# Design review: an antibody Fv against RNA polymerase subunit omega

The target is omega, a small subunit of DNA-directed RNA polymerase, from Pseudomonadota.

Target sequence: MARITVDDCLKMIPNRFDMTMAATARARQIAIGSTPMVDAARDKPTVIALRELAKGKVGLEILNTIR

Starting Fv: VH: EVQLVQSGAEVKKPGSSVKVSCKASGYTFNYNYISWVRQAPGQGLEWMGVIFPSYGTTNYAQKFQGRVTITADESTSTAYMELSSLRSEDTAVYYCARAPFGGYHDLKYWGQGTLVTVSS VL: NFMLTQPHSVSESPGKTVTISCTRSSGSISNDDVQWYQQRPGSAPTTVIYEGNKRPSGVPDRFSGSIDSSSNSASLTISGLKTEDEADYYCQSLDYSNRELVFGGGTKLTVL

Predicted starting complex, target first:
């Protein structure tokens, strides 16, 4: 399994603040019980969320799911 | 419901340009990538590029670098794909498409397609 | 920078099973990275399999997807073939390094 870098995530969301907001929102969803879109691989929800962002599975639209 | 509605068919001469529009509805336009995919008659699907409307950032397939320009107008929720220096090989149906969840990994929603014919 | 290779055409009789392959030329194929699209004449593509083996709502369960790491390929399997399954089928993955979508060349399925 390749290591996830900040640069990999920034290629998908090219703003560190927005990228962190999306990752945090998605990690919260996973922690509450949402199904991961990647193999969980015993990773914590924050790592799973970053892997999802880096793979183009989720983006900024995730911020609208909290309303 | 998510809808992507494209502009109508066009007939163009070699050397000219074409600009195809894709009007989006039913979702937050600014937070979603829009990809453009073309298909020549009897041929396969070919990804051309993508835009993220909120930042205006684009990524183009190497084959189209220098000829394609993808733009978005947030006020009208419309994406545009412009292809310049047209050749007969550019005759194709051009689609806009998007992935769910603000990604662009899997193209769940597709426009109806726009036929562009390049003939002398 | 990889290609996805599909057979140009496949054919099979109604009621039988067909498998369409999609082989990745370089780098490992991943079990959550492959989409399959069906395209009927005159229509836009529609998703029949996403993330290797997941089926969208409304797609019959006779459509299935799988990954074979040893051959570095994905497969779309359609069982209980119906004449309405006659279409072109494309596999697709994201090239993470270049952030480009890659499509296979397409497979024309004929149901005889």
């Amino acid at each position: 399994m390749a290591r996830i870098t900040v640069d990999d995530c920034l290629k998908m969301i090219p703003n560190r603040f927005d990228m962190t907001m999306a990752a945090t929102a998605r990690a919260r969803q996973i922690a509450i019980g949402s199904t991961p879109m990647v193999d969980a691989a015993r990773d914590k929800p924050t790592v799973i969320a970053l892997r999802e962002l880096a793979k183009g599975k989720v983006g900024l639209e995730i911020l609208n799911t909290i309303r | 419901e998510v809808q992507l509605v494209q502009s109508g068919a066009e007939v163009k001469k070699p050397g000219s340009s074409v600009k195809v529009s894709c009007k989006a509805s039913g979702y937050t336009f600014n937070y979603n990538y829009i990809s453009w995919v073309r298909q020549a008659p009897g041929q396969g699907l070919e990804w051309m590029g993508v835009i993220f409307p909120s930042y205006g950032t684009t990524n183009y397939a190497q084959k189209f670098q220098g000829r394609v320009t993808i733009t978005a107008d947030e006020s009208t929720s419309t994406a545009y794909m412009e292809l310049s220096s047209l050749r007969s090989e550019d005759t194709a149906v051009y689609y806009c498409a998007r992935a769910p969840f603000g990604g662009y990994h899997d193209l769940k929603y597709w426009g109806q397609g726009t036929l562009v014919t390049v003939s002398s | 920078n990889f290609m996805l290779t599909q057979p140009h055409s496949v054919s099979e009789s109604p009621g039988k099973t067909v498998t369409i392959s999609c082989t990745r030329s370089s780098g490992s194929i991943s079990n959550d990275d492959v989409q399959w699209y069906q395209q009927r004449p005159g229509s836009a593509p529609t998703t029949v399999i996403y993330e290797g083996n997941k089926r969208p709502s409304g797609v019959p369960d006779r459509f299935s997807g799988s990954i074979d790491s040893s051959s570095n390929s994905a497969s779309l399997t359609i069982s209980g073939l119906k004449t309405e399954d006659e279409a072109d089928y494309y596999c697709q993955s994201l090239d993470y390094s270049n952030r480009e979508l890659v499509f296979g060349g397409g497979t024309k399925l004929t149901v005889l």

Binder residues carry H: (heavy) or L: (light), and target residues have no prefix. Numbering is sequential along each chain.

The site spans helices and loops around K11–D18, M37–V38 and K55–N64, mixing charges, hydrophobic side chains and exposed backbone. All structures and outcomes here are computed, with no experimental support.

## 1. L:S30D

L:S30, in CDR-L1, only grazes K55. The L:S30D mutant's predicted affinity stays about level with the starting design's. The aspartate forms a salt bridge with K55, and L:E51 gains packing against K57. L:D32 and L:D33 already pair with K55, so more negative charge may add little. Serine stays.

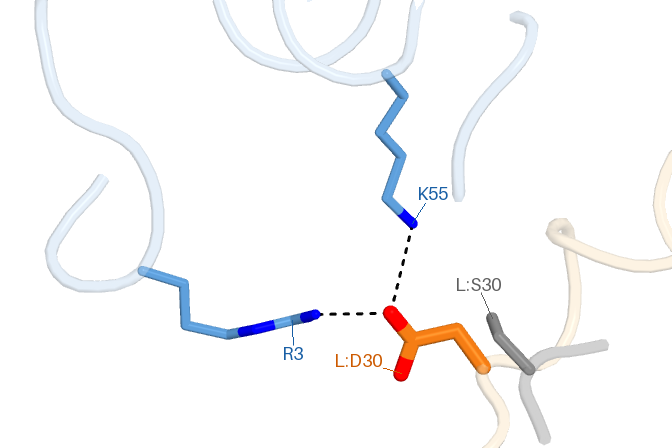
L:S30D near R3 and K55, with the old side chain gray, the new one orange and target residues blue. Dashes in these pictures mark polar contacts in a single prediction; only those that persist from model to model count as bonds in the text.

## 2. H:Y27N, H:T57D and H:G102F

H:Y27 in CDR-H1 brushes E61, H:T57 in CDR-H2 rests on P14, and the backbone of H:G102 in CDR-H3 hydrogen-bonds to E61. With these mutations in place, the Fv is predicted to bind worse. No reliable pose emerges. Phenylalanine may crowd the glycine's position, but no single mutation can be blamed, and all are dropped.

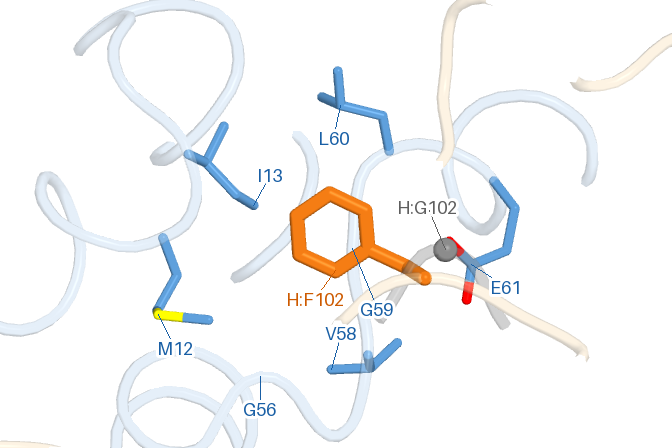
H:G102F with M12, I13, G56 and V58–E61.

## 3. H:H105W, H:K108D and L:Y96F

In CDR-H3, H:H105 lies against G56 and K57 and shares a backbone hydrogen bond with G56, while H:K108 has no lasting target contact. L:Y96 in CDR-L3 leans on K55. This mutant is predicted to underperform the starting design and is set aside. Its placement is uncertain, so crowding by tryptophan is only one possible cause.

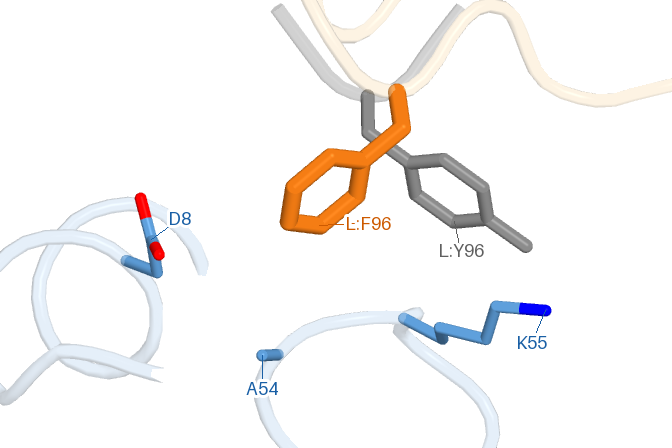
L:Y96F with D8, A54 and K55.

## 4. H:G103N

H:G103 in CDR-H3 skims the target's G56–G59 loop. With H:G103N, the modelled complex seems more loosely bound. It has no dependable pose. Glycine probably allows a close approach or backbone turn that asparagine hinders, and it is retained.

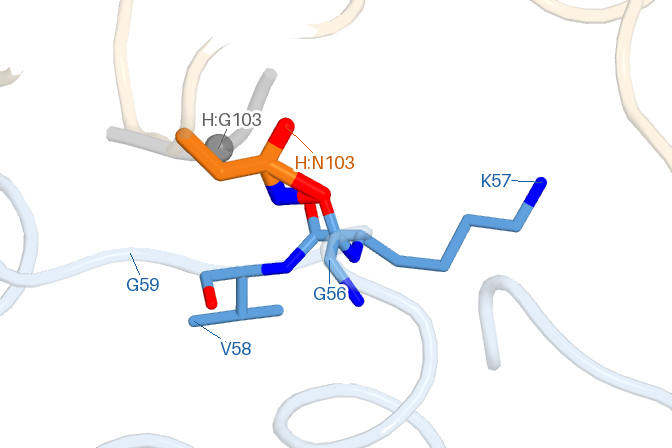
H:G103N beside G56, K57, V58 and G59.

## 5. H:F52N

H:F52 in CDR-H2 packs against L60. If we introduce H:F52N, the prediction is tighter binding. Asparagine hydrogen-bonds to the M12 backbone, and H:Y55 gains contact with I13. The smaller, polar side chain likely satisfies an exposed backbone group while letting its neighbour settle closer. This becomes the best design so far.

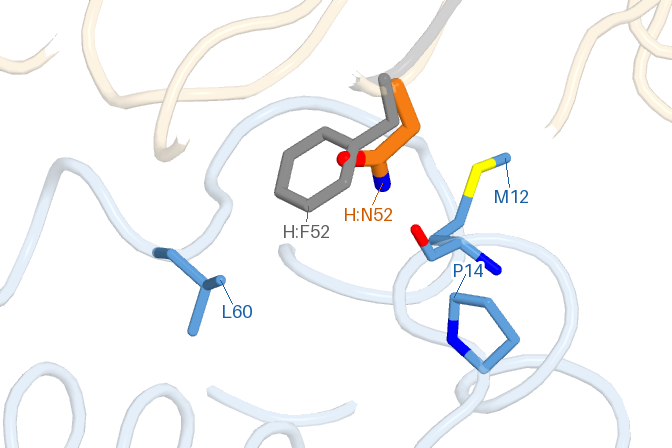
H:F52N with M12, P14 and L60.

## 6. L:Y96F

L:Y96, still resting on K55, now changes alone. The mutant's predicted affinity sinks far below that of the best design so far. No trustworthy pose results. The tyrosine hydroxyl seems to matter in this background, although the contacts do not show why. The mutation is not kept here.

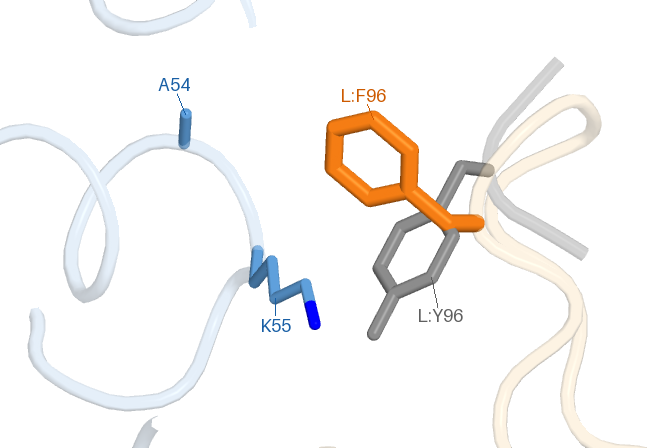
L:Y96F beside A54 and K55.

## 7. H:Y55F, H:R98L and L:S30G

H:Y55 in CDR-H2 covers I13, P14, N15 and L60 and hydrogen-bonds to D18. H:R98 in CDR-H3, initially paired with E61, now has no stable contact, and L:S30 grazes K55. With these mutations, the Fv is expected to bind far worse. It cannot be placed reliably. Removing the hydroxyl that bonds to D18 is a plausible cause, but is not tested alone. The set is discarded.

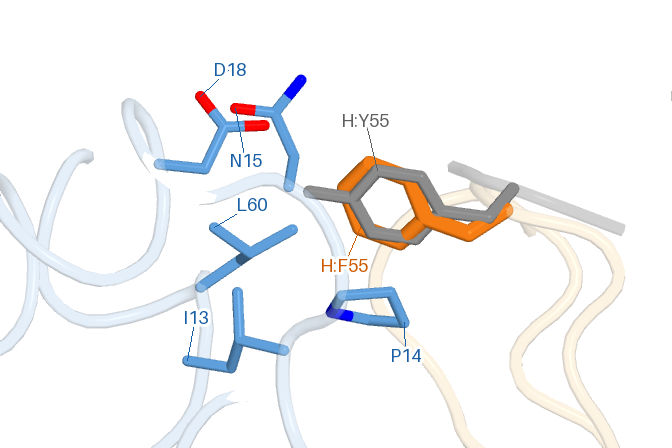
H:Y55F with I13, P14, N15, D18 and L60.

## 8. H:Y31N, H:S54K and L:Y96F

H:Y31 in CDR-H1 contacts L60, E61, L63 and N64, with a backbone hydrogen bond to E61. H:S54 in CDR-H2 scarcely reaches L60, and L:Y96 rests on K55. This mutant is predicted to outbind the best design so far, and all three mutations carry forward.

H:N31 keeps packing against L60 and E61. H:K54 lies along L60 and forms a salt bridge with D18. L:F96 shifts onto I4, D8 and A54. Elsewhere, L:R99 pairs with D8, L:L94 meets K55 and L:D32 hydrogen-bonds to the D39 backbone. The new charge pairs and light-chain repacking may together explain the gain. Given its result alone, L:Y96F appears to depend on its companions.

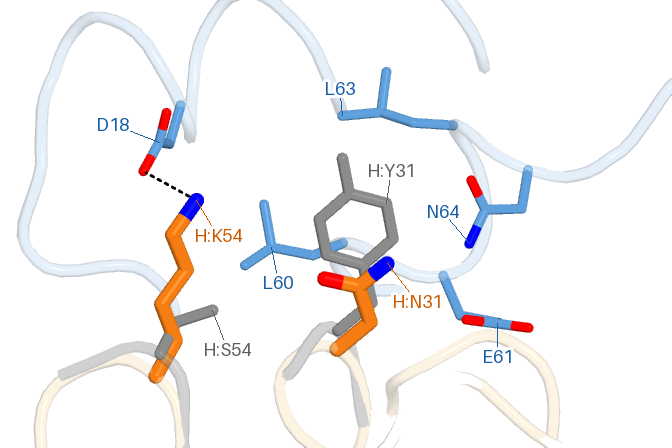
H:Y31N and H:S54K with D18, L60, E61, L63 and N64.

## 9. H:N32I

H:N32 in CDR-H1 sits against E61 and hydrogen-bonds to it. With H:N32I, the modelled complex seems far more loosely bound. The pose is unresolved, but isoleucine probably removes the bond and puts a branched, nonpolar group beside a carboxylate. Asparagine stays.

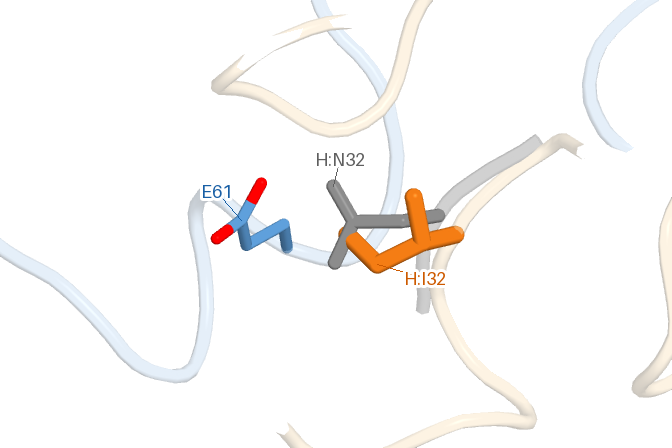
H:N32I beside E61.

## 10. H:G102H

H:G102 now lightly touches V58–E61. If we introduce histidine, the prediction is much looser binding. No convincing pose is found. As with the earlier phenylalanine, there may be too little room for a ring, and glycine is kept.

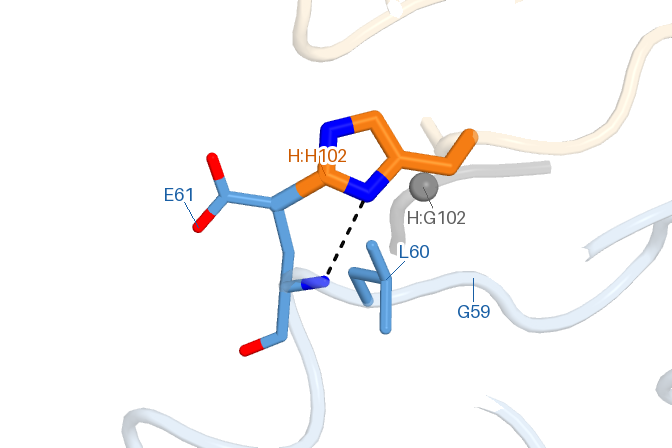
H:G102H with G59, L60 and E61.

## 11. H:N30R

H:N30 in CDR-H1 makes no persistent contact with the target. The H:N30R mutant's predicted affinity rises above that of the best design so far. Arginine makes no persistent contact either, so the contacts leave the gain unexplained. The mutation is adopted.

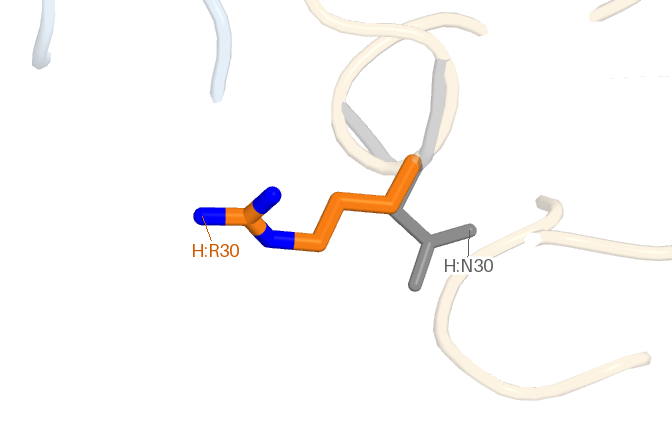
H:N30R, with no target residue near enough to draw.

## 12. L:D33E

L:D33 in CDR-L1 forms a salt bridge with K55. With L:D33E in place, the Fv is predicted to bind far worse. Glutamate loses that bridge and only brushes K57. The heavy chain gains some contacts but loses others, including the hydrogen bonds from H:T28 to N64 and H:N32 to E61. The longer side chain may shift the whole fit despite its unchanged charge. Aspartate stays.

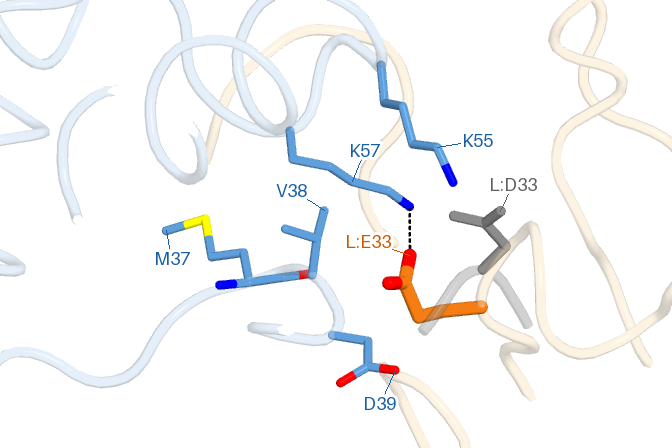
L:D33E with M37, V38, D39, K55 and K57.

## 13. L:L94F

L:L94 in CDR-L3 packs against K55. The Fv with L:L94F is predicted to outbind the best design so far, and replaces it. Phenylalanine keeps the K55 contact, perhaps covering the lysine's aliphatic stem more fully. H:N31 gains a backbone hydrogen bond with E61. H:H105 gives up a hydrogen bond to G56, though their backbones remain paired.

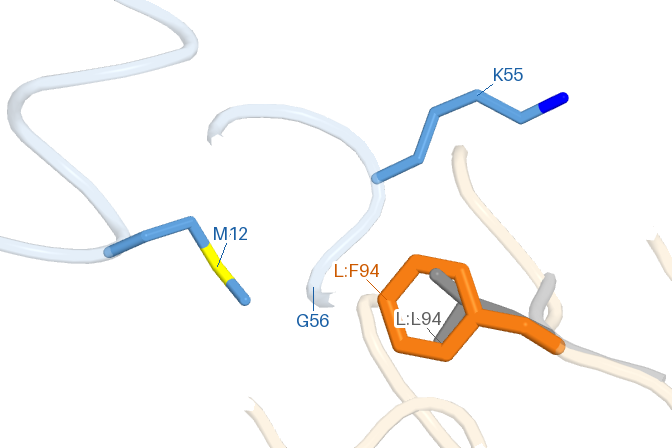
L:L94F with M12, K55 and G56.

## 14. H:H105F

H:H105 lies against G56 and K57, its backbone bonded to that of G56. With H:H105F, the computed complex seems much more loosely bound. Phenylalanine preserves the backbone bond and K57 contact but no longer packs against G56. The L:E51 salt bridge with K57 disappears, as do the bonds from H:T28 to N64 and H:N31 to E61. A larger, less polar ring probably disturbs how the Fv sits, so histidine remains.

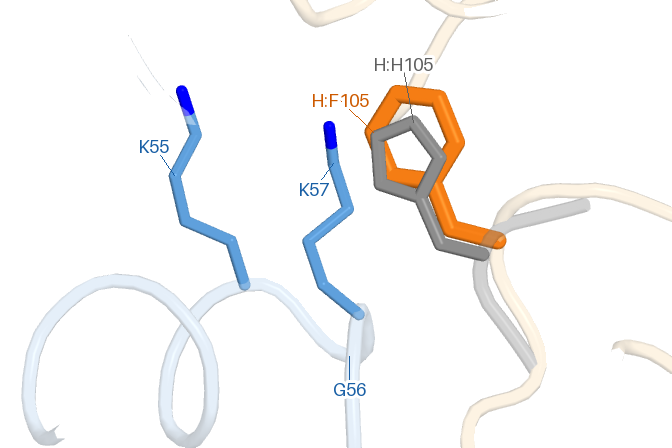
H:H105F with K55, G56 and K57.

## 15. L:F94Y

L:F94 rests on K55. If we introduce L:F94Y, predicted binding holds roughly steady. Tyrosine makes the same contact, suggesting that the ring does the work and the hydroxyl adds little. Phenylalanine is retained.

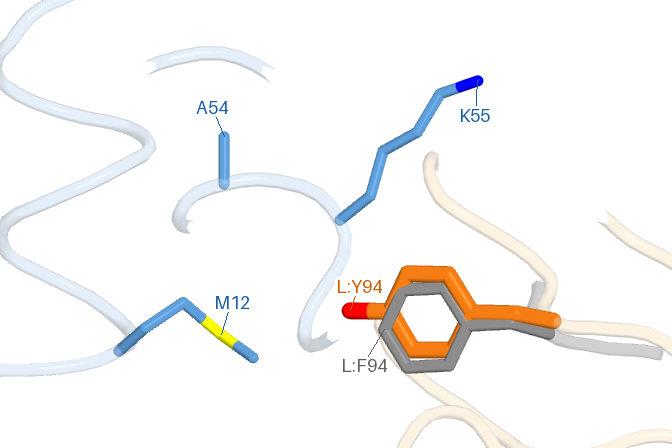
L:F94Y with M12, A54 and K55.

## 16. H:Y33F

H:Y33 in CDR-H1 hydrogen-bonds to the M12 backbone. The H:Y33F mutant's predicted affinity stays about level with that of the best design so far. Both H:F33 and L:F94 now pack against M12, which may offset the lost bond. Tyrosine stays.

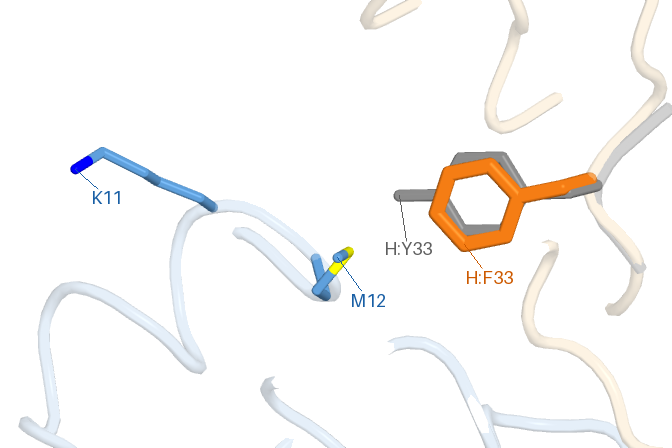
H:Y33F beside K11 and M12.

## 17. H:N32S, H:P100N and H:F101Y

H:N32 hydrogen-bonds to E61. In CDR-H3, H:P100 grazes E61, while H:F101 lies on M37 and V58 and pairs its backbone with G59. With these mutations, the Fv is expected to bind far worse. H:Y101 preserves the phenylalanine's contacts and L:F96 reaches M1, but neither H:S32 nor H:N100 holds onto the target. Losing the E61 bond or proline's rigidity could be responsible. None is carried forward.

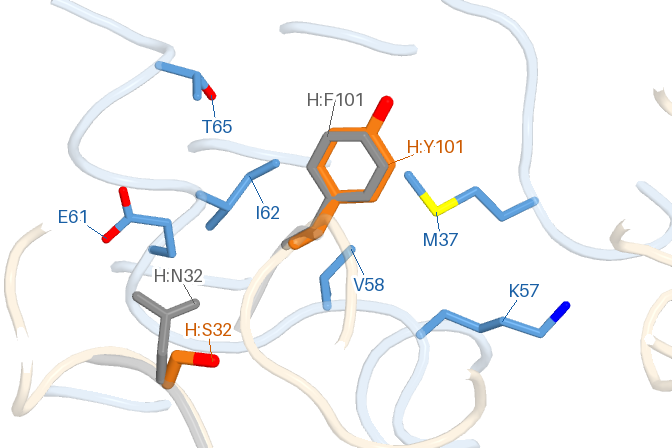
H:F101Y and H:N32S with M37, K57, V58, E61, I62 and T65.

## 18. H:Y55R

H:Y55 still covers I13–N15 and L60 and bonds to D18. The Fv with H:Y55R is predicted to underperform the best design so far by a wide margin. No credible pose emerges. Arginine could in principle pair with D18, but probably cannot replace the ring's packing. Tyrosine is kept.

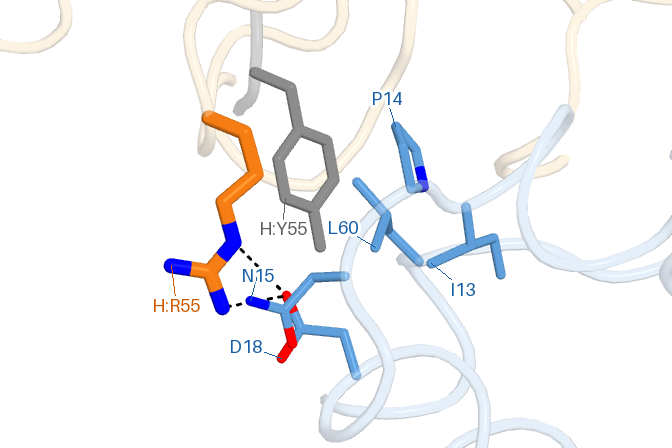
H:Y55R with I13, P14, N15, D18 and L60.

## The resulting design

Mutant 13 is the overall best and is predicted to bind far better than the starting Fv, with a confidently modelled interface. It carries H:N30R, H:Y31N, H:F52N, H:S54K, L:L94F and L:Y96F.

Final Fv: VH: EVQLVQSGAEVKKPGSSVKVSCKASGYTFRNNYISWVRQAPGQGLEWMGVINPKYGTTNYAQKFQGRVTITADESTSTAYMELSSLRSEDTAVYYCARAPFGGYHDLKYWGQGTLVTVSS VL: NFMLTQPHSVSESPGKTVTISCTRSSGSISNDDVQWYQQRPGSAPTTVIYEGNKRPSGVPDRFSGSIDSSSNSASLTISGLKTEDEADYYCQSFDFSNRELVFGGGTKLTVL

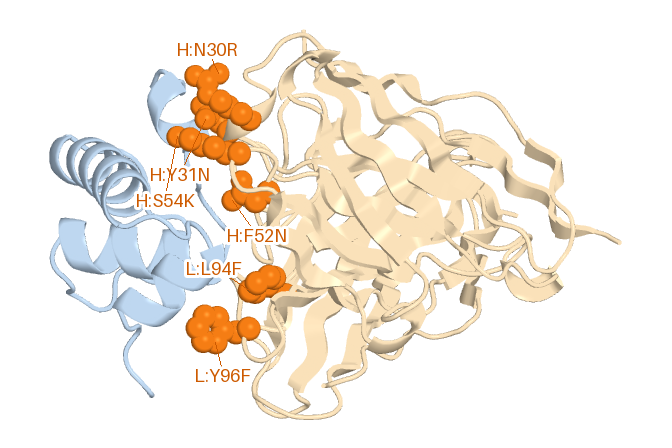
The final complex, with the target pale blue, the binder pale orange and changed side chains as orange spheres.

## What this target wants

Along M12–D18, the predictions favor a small polar residue at H:52 for the M12 backbone and tyrosine at H:55, which combines packing with a bond to D18. H:33 accepts tyrosine or phenylalanine. H:K54 also pairs with D18, but is supported only together with H:N31 and L:F96.

Along G56–N64, they favor a close-fitting CDR-H3, with glycines at H:102 and H:103, histidine at H:105, and H:F101 against M37 and V58. Backbone bonds from H:F101, H:Y104 and H:H105 hold the target loop, while polar H:N32 and H:T28 engage E61 and N64. Arginine at H:30 is favored without an evident contact.

Around K55 and K57, they favor an aromatic ring at L:94 and retain the acidic L:D32, L:D33 and L:E51. Another acid at L:30 adds little.

The predictions argue against enlarging the CDR-H3 glycines or H:H105, lengthening L:D33, introducing L:Y96F alone, or giving up the H:N32 amide or H:Y55 ring.